Student: The target is a cation-binding protein from Clostridiaceae.

Target sequence: MSNIDNLVRQHVEIKNNINTLKNIISNKNLEDNSFEIAKLINTLAGKLKVHLSSEDKHLYPRLLQDDNDKIRKTAEVYNDEMKDVYSTFTDFKMKYNTKNKINDNIISFREDTRKILNILENRIKKEDLNLFPLLK

Starting nanobody sequence: QVQLVESGGGLVQAGGSLRLSCAASGSISDIVGMGWYRQAPGKQRELVAAITFGGTLKYADSVKGRFTLSRDNAKNTVYLQMNSLKPEDTAVYYCNVIADDIYWGQGTQVTVSS

Here is the predicted structure of the unmutated complex.
Amino acid sequence: MSNIDNLVRQHVEIKNNINTLKNIISNKNLEDNSFEIAKLINTLAGKLKVHLSSEDKHLYPRLLQDDNDKIRKTAEVYNDEMKDVYSTFTDFKMKYNTKNKINDNIISFREDTRKILNILENRIKKEDLNLFPLLK
Amino acid sequence: QVQLVESGGGLVQAGGSLRLSCAASGSISDIVGMGWYRQAPGKQRELVAAITFGGTLKYADSVKGRFTLSRDNAKNTVYLQMNSLKPEDTAVYYCNVIADDIYWGQGTQVTVSS
Repeated sequence: MSNIDNLVRQHVEIKNNINTLKNIISNKNLEDNSFEIAKLINTLAGKLKVHLSSEDKHLYPRLLQDDNDKIRKTAEVYNDEMKDVYSTFTDFKMKYNTKNKINDNIISFREDTRKILNILENRIKKEDLNLFPLLK
Repeated sequence: QVQLVESGGGLVQAGGSLRLSCAASGSISDIVGMGWYRQAPGKQRELVAAITFGGTLKYADSVKGRFTLSRDNAKNTVYLQMNSLKPEDTAVYYCNVIADDIYWGQGTQVTVSS
């Protein structure tokens, strides 16, 4: 399996976790499901960390030194932005990564989760559409 | 179409102060974070300060106690008060908004002479 195939697979896994979280939050009682939700948040954080490590090891060293200026500049922007998104997600995780933290902050949790999951989805879509094709 | 406009950069002597501002033009929905990054010549862009999720403040270790981030939600504007400036603070400073998309300003030069 090529490095790009692993990165694409990781995106699918992250998107699936996001969709599971969205479904539970939209369709289930948050207090009754907050332990499962916290578990999914922690799982998503782990998948994002693995994905960033994969990009740092297998994607960005090549693209940041590409002879084509457009490719190098695109890679610089995407590298910085994904690290920003991950750092922002880490702030979200620290705020909500246990049952008690979610239950103590239900109203803010619903709003903050909607925002961060949409940001992650949009970021992954941008990589799929604009970054990964540069490797082919 | 969203644009971020930075202002307040310039030349200042060591020990001096500057106040950067960043105003968003256009409509940005679902803001989760606003902040400032900087890039010195030959170095990677680095976080200076950010505010996320309605109040979580982060500062780079090198600026803690000297820089203060604040936000005016009514104006969609973020400010960076930079006190006790040092030559190593010299960089292009970029406004950043994390929202429905990730938005960057064009950058404002800050130069601190010794």

Tutor: Every structure and outcome here is a computed prediction; nothing has been measured.

Student: What does Phe53→Tyr/Asp100→Tyr/Ile102→Val do to the starting nanobody?

Tutor: Predicted binding is far weaker, so the start remains our reference, the best design so far. There, nanobody Phe53 in CDR2 nestles against target Thr88, Phe92, Asp112 and Ile116. In CDR3, Asp100 makes a backbone hydrogen bond with target Asn122, and Ile102 rests on target Glu81 and Val85. The mutant cannot be placed reliably, and no single swap can be blamed.

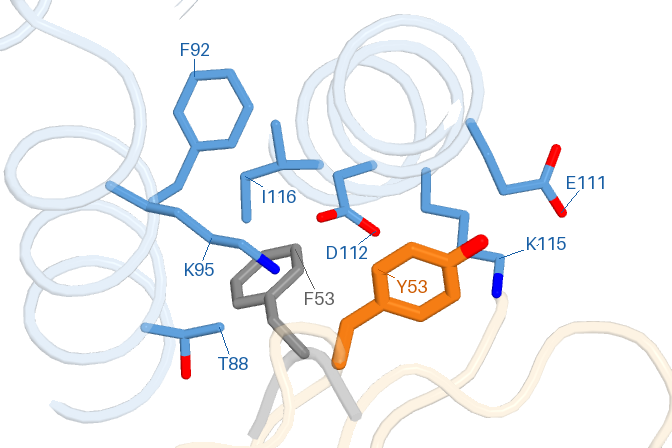
Phe53→Tyr overlaid on the reference pose, with the old side chain gray, the new one orange, and target residues including Thr88, Phe92 and Asp112 blue. The close-ups each come from a single predicted structure, whose polar contacts are dashed; a bond that most other predictions lack is treated as absent in the text.

Student: What about Val32→Gly alone?

Tutor: The predicted effect is strongly negative. Val32, in CDR1, sits against target Thr88, Lys115 and Ile119. Glycine has no side chain to fill that space and makes a loop more flexible, either of which may explain why no dependable binding position emerges.

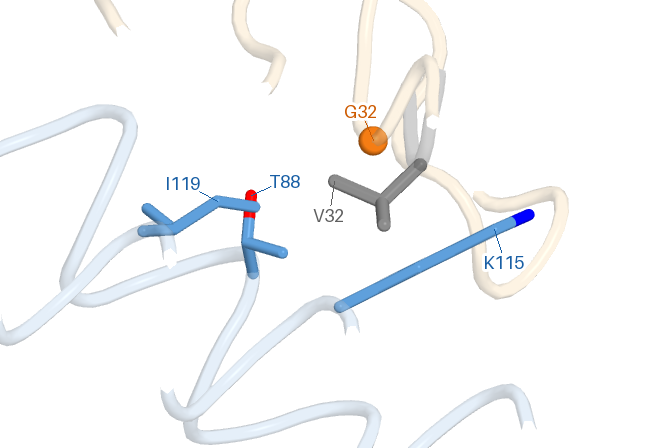
Val32→Gly beside target Thr88, Lys115 and Ile119.

Student: And Lys58→Tyr/Ile98→Ala?

Tutor: The modelled interaction gets much weaker. In the reference, Lys58 of CDR2 hydrogen-bonds to target Ser87 and forms a salt bridge with target Asp91, while Ile98 of CDR3 lies against target Asp84 and Ile119. Tyrosine removes the positive charge, and alanine most of the nonpolar bulk. Either loss could matter, but the mutant's placement is too uncertain to say.

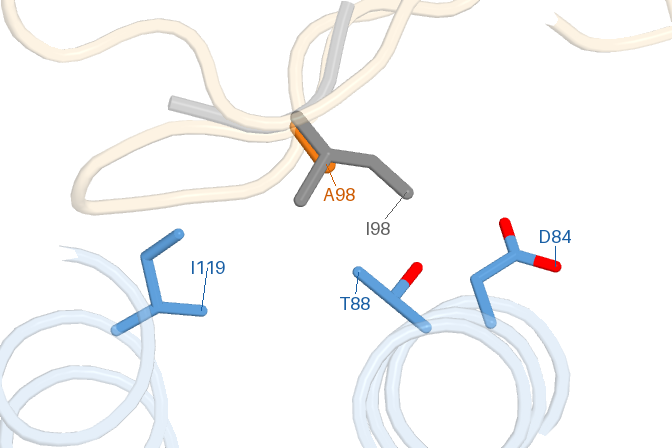
Ile98→Ala overlaid on the reference pose, near target Asp84, Thr88 and Ile119.

Student: How does Gly54→Val/Ile102→Val fare?

Tutor: Predicted binding is stronger, and this mutant becomes the reference. Gly54 in CDR2 has no lasting contact, whereas valine reaches target Asp91 and Lys95. The shorter Val102 keeps target Glu81 but lets go of Val85. Elsewhere, nanobody Ser29 and Asn96 gain hydrogen bonds to target Lys115 and Asp84 respectively, though some packing is lost. The added surface at 54 is a plausible cause, but the swaps arrive together.

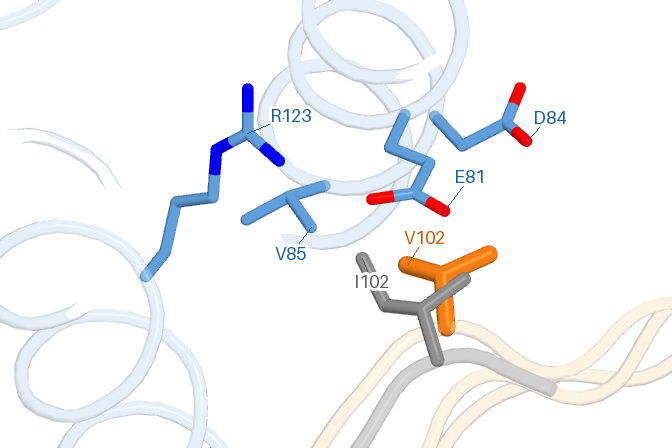
Ile102→Val among target Glu81, Asp84, Val85 and Arg123.

Student: With those carried forward, what comes of Ile98→Arg/Asp100→Asn/Asp101→Glu?

Tutor: A large negative effect is predicted. Arg98 forms a salt bridge with target Asp84 but gives up isoleucine's contact with target Ile119. Position 100 loses its backbone bond with target Asn122, and Glu101 only grazes target Lys126, aspartate's salt-bridge partner. The nanobody also shifts, and its Asp30 parts from target Arg114. One new charge pair apparently cannot repay those losses.

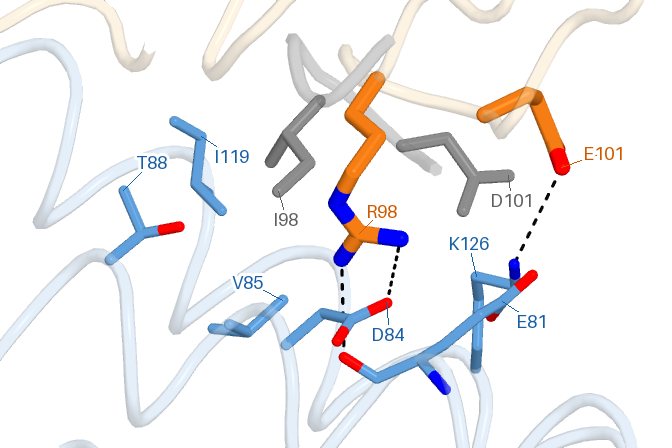
Ile98→Arg/Asp101→Glu with target Glu81, Asp84, Ile119 and Lys126.

Student: What happens with Phe53→Leu?

Tutor: On this reference, predicted binding is much weaker. The phenyl ring spans target Thr88, Phe92 and Asp112, while leucine retains only Asp112. The backbone hydrogen bond between nanobody Ser29 and target Lys115 also goes. With these neighbours, the smaller side chain seems to leave a gap that nothing makes up for.

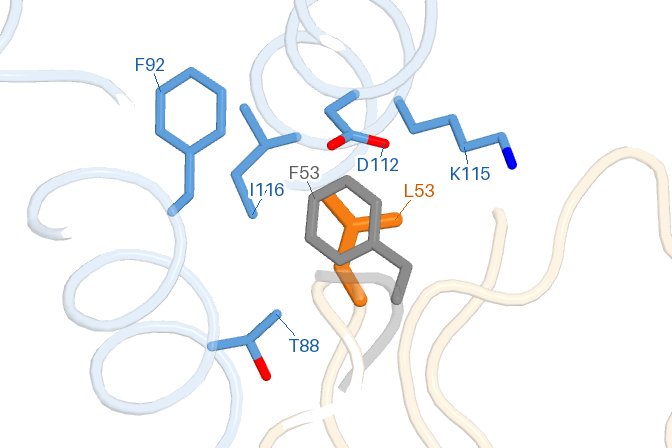
Phe53→Leu facing target Thr88, Phe92, Asp112, Lys115 and Ile116.

Student: How about Val54→Gln/Asp101→Tyr?

Tutor: The modelled interaction weakens sharply. Gln54 keeps valine's contacts with target Asp91 and Lys95 and adds a hydrogen bond to the Asp91 backbone. Tyr101 leans on target Asn122, abandoning the salt bridge with target Lys126, and nanobody Lys58 loses its own with Asp91. The broken charge pairs may outweigh the gains.

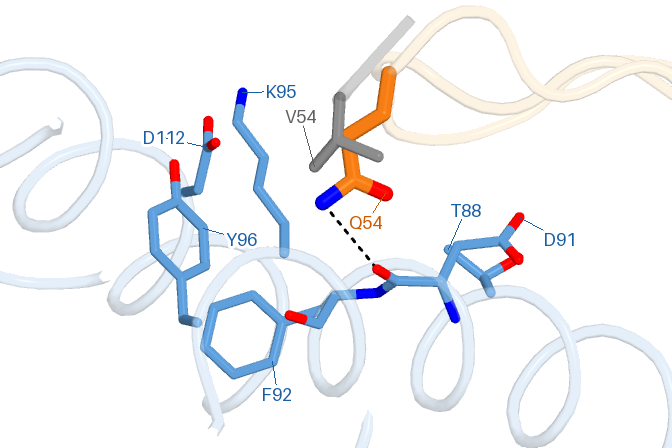
Val54→Gln near target Asp91, Phe92, Lys95 and Tyr96.

Student: And Val32→Thr/Val54→Thr/Ile98→Pro?

Tutor: The predicted effect is heavily negative, with no trustworthy arrangement of the complex. In the reference, Val32 meets target Thr88 and Lys115, Val54 meets target Asp91 and Lys95, and Ile98 meets target Asp84 and Ile119. Threonine resembles valine in shape but brings a hydroxyl that is costly to bury, and proline constrains the backbone. Any of these might contribute.

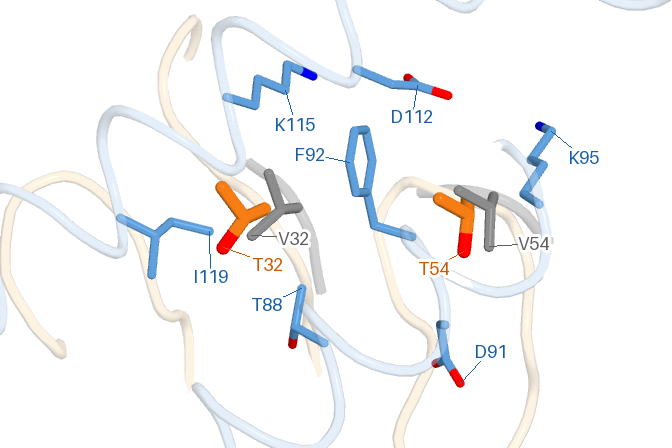
Val32→Thr/Val54→Thr with target Thr88, Asp91, Lys95 and Lys115.

Student: What does Ile31→Asp/Thr52→Tyr give?

Tutor: Far weaker predicted binding. Nanobody Ile31 only brushes target Lys115, while Thr52 sits against target Asp91. Tyrosine may be too bulky there, and aspartate adds charge near target Glu111 and Asp112. Both ideas are guesses, because the mutant's position is unresolved.

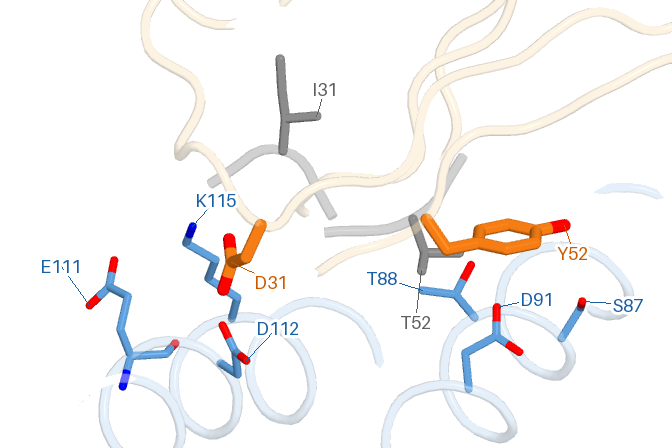
Ile31→Asp/Thr52→Tyr overlaid on the reference pose, with target Asp91, Glu111, Asp112 and Lys115.

Student: What about Gly33→Arg?

Tutor: The modelled interaction gets much stronger, and Arg33 joins the reference. Glycine at this CDR1 position makes no consistent contact, but arginine lies along target Asp84 and forms a salt bridge with it. Nanobody Phe53, Val54 and Ile98 also gain contacts with target Ile116, Phe92 and Val85 respectively, although Asp84 loses its hydrogen bond from nanobody Asn96. This lone swap earns the credit, probably because a long, positive side chain reaches the acid while Ile98 stays in place.

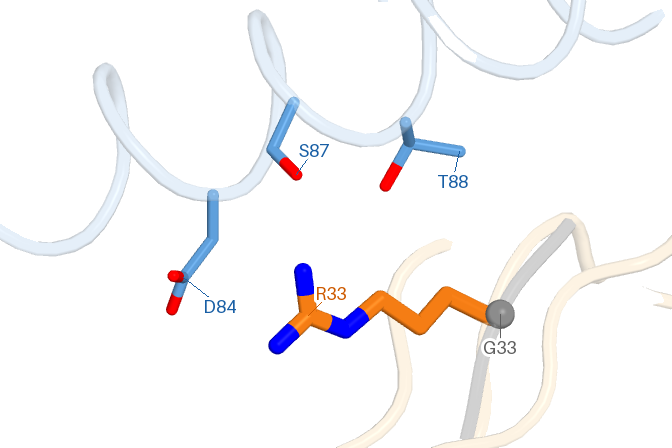
Gly33→Arg beside target Asp84, Ser87 and Thr88.

Student: From there, how does Met34→Glu/Phe53→Leu/Lys58→His do?

Tutor: Its predicted effect is positive, and all three swaps are carried forward. Leu53 keeps target Asp112 and Lys115 but loses Thr88, Phe92 and Ile116. His58 hydrogen-bonds to target Asp91, replacing lysine's salt bridge there and its bond to target Ser87, which nanobody Arg33 now picks up. Neither residue at 34 holds a contact with the target.

Student: Isn't that the same leucine as before?

Tutor: Yes. Alone on an earlier reference it is strongly unfavorable, so its surroundings seem to matter. The contacts don't really explain this gain, and leucine may simply be tolerated.

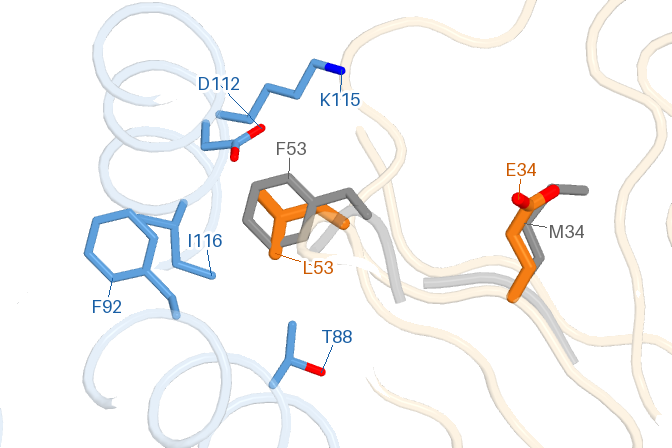
Met34→Glu/Phe53→Leu with target Thr88, Phe92, Asp112 and Lys115.

Student: What is the result of Val32→Phe?

Tutor: Predicted binding becomes much weaker. The ring keeps target Thr88 and Ile119 and adds Val85 and Ile116, but leaves Lys115. Meanwhile nanobody Thr52 loses its hold on target Asp91, and Arg33 its bond to target Ser87. The extra bulk probably disturbs these polar contacts.

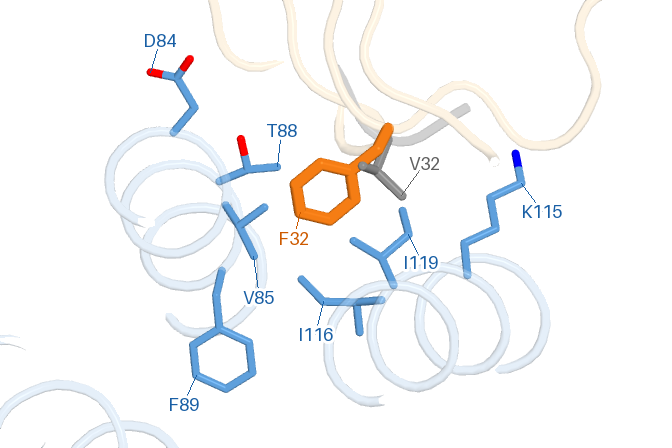
Val32→Phe among target Val85, Thr88, Lys115, Ile116 and Ile119.

Student: And Asp30→Leu/Arg33→Val/Leu53→Val?

Tutor: The predicted effect is strongly negative. Leu30 cannot keep aspartate's salt bridge with target Arg114 and lies against target Asn118 and Asn122 instead. Val33 merely skims target Thr88, losing arginine's salt bridge and hydrogen bonds. Val53 trades target Asp112 for Ile119, and the whole nanobody moves, suggesting that the charge pairs help to position it.

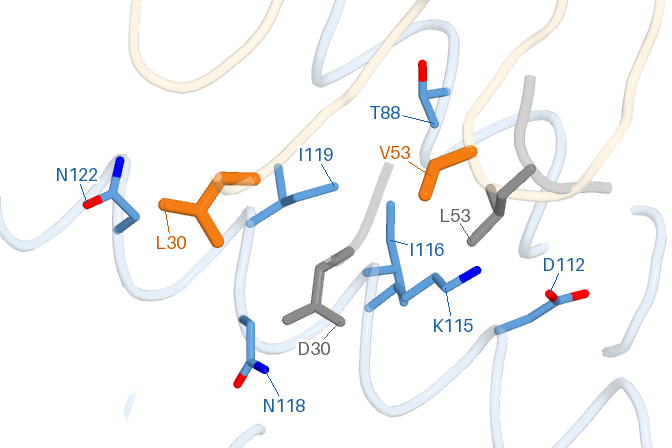
Asp30→Leu/Leu53→Val with target Asp112, Lys115, Asn118, Ile119 and Asn122.

Student: How does Val32→Leu compare with the reference?

Tutor: The modelled interaction is far weaker. Leucine keeps target Lys115 and Ile119 but exchanges Thr88 for Ile116. Nanobody Arg33 loses its packing against target Asp84 and its hydrogen bond to Thr88, and renewed CDR3 bonds to target Asn122 and Lys126 do not compensate. As with phenylalanine, a larger residue at 32 appears to unsettle its neighbour.

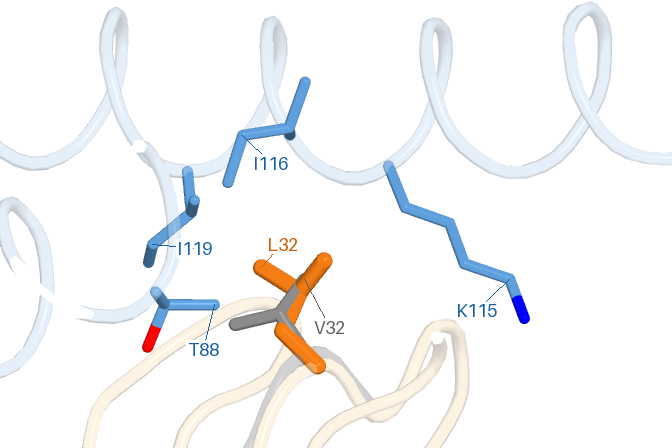
Val32→Leu against target Thr88, Lys115, Ile116 and Ile119.

Student: What does Ala99→Gly do?

Tutor: Predicted binding is about the same, so the reference keeps alanine. Either residue at this CDR3 position makes only glancing contact with target Ile119, so the methyl group probably adds little. Nanobody Ile98 loses its contact with target Asp84, while Asp30 is no longer close to the like-charged target Glu111.

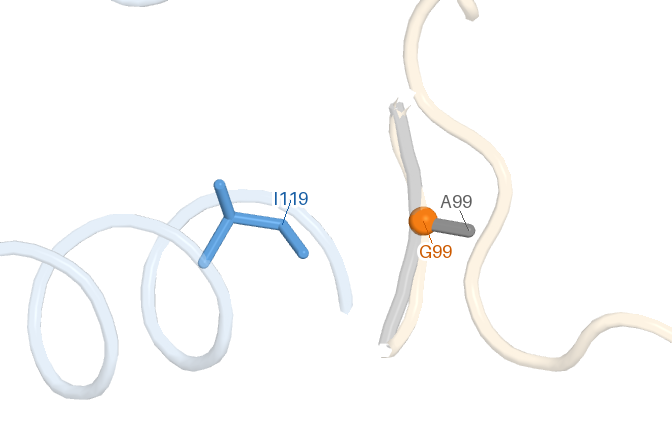
Ala99→Gly near target Ile119.

Student: And Ser29→Pro/Ile31→Val?

Tutor: The predicted effect is essentially neutral, and the reference stands. Both positions lie at the CDR1 fringe of the interface: neither residue at 29 engages the target steadily, and valine at 31 touches target Lys115 as lightly as isoleucine does. Nanobody Asp101 regains its salt bridge with target Lys126, without evident benefit.

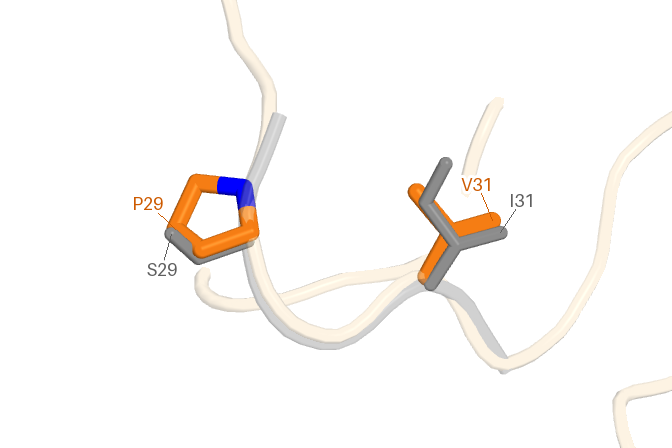
Ser29→Pro/Ile31→Val, with no target residue near enough to be drawn.

Student: Which design is best overall?

Tutor: The one carrying Gly33→Arg/Met34→Glu/Phe53→Leu/Gly54→Val/Lys58→His/Ile102→Val. Its predicted binding is far stronger than the start's, and its interface with the target's helices is modelled with confidence.

Final sequence: QVQLVESGGGLVQAGGSLRLSCAASGSISDIVREGWYRQAPGKQRELVAAITLVGTLHYADSVKGRFTLSRDNAKNTVYLQMNSLKPEDTAVYYCNVIADDVYWGQGTQVTVSS

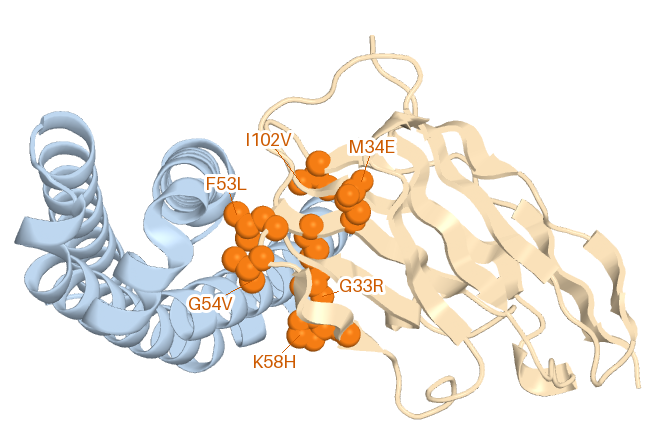
The whole final complex, with the target pale blue, the nanobody pale orange, and side chains that differ from the start as orange spheres.

Student: So what does this target want from a binder?

Tutor: The predictions favor polar partners for its charged residues, arranged around compact nonpolar side chains. The clearest gain is arginine at nanobody position 33, which pairs with target Asp84 and hydrogen-bonds to Ser87 and Thr88. Beside it, position 32 favors valine against target Thr88, Lys115 and Ile119, with glycine, leucine and phenylalanine each doing far worse.

In CDR2, the best model surrounds target Asp91 with hydrogen bonds from Thr52 and His58 and packing from Val54 and Thr56. Position 53 suits a sizeable hydrophobic residue, phenylalanine or leucine depending on context. Elsewhere, nanobody Asp30 pairs with target Arg114, Tyr37 and Ile98 meet target Asp84, and Val102 meets target Glu81, though no mutant isolates their contributions. Positions 29, 31 and 99 tolerate the swaps tried.

The predictions argue against resizing Val32, and against combinations that replace Ile98 or strip the charges from Asp30 and Arg33. They favor adding contacts from unused positions while leaving the nanobody seated as it is.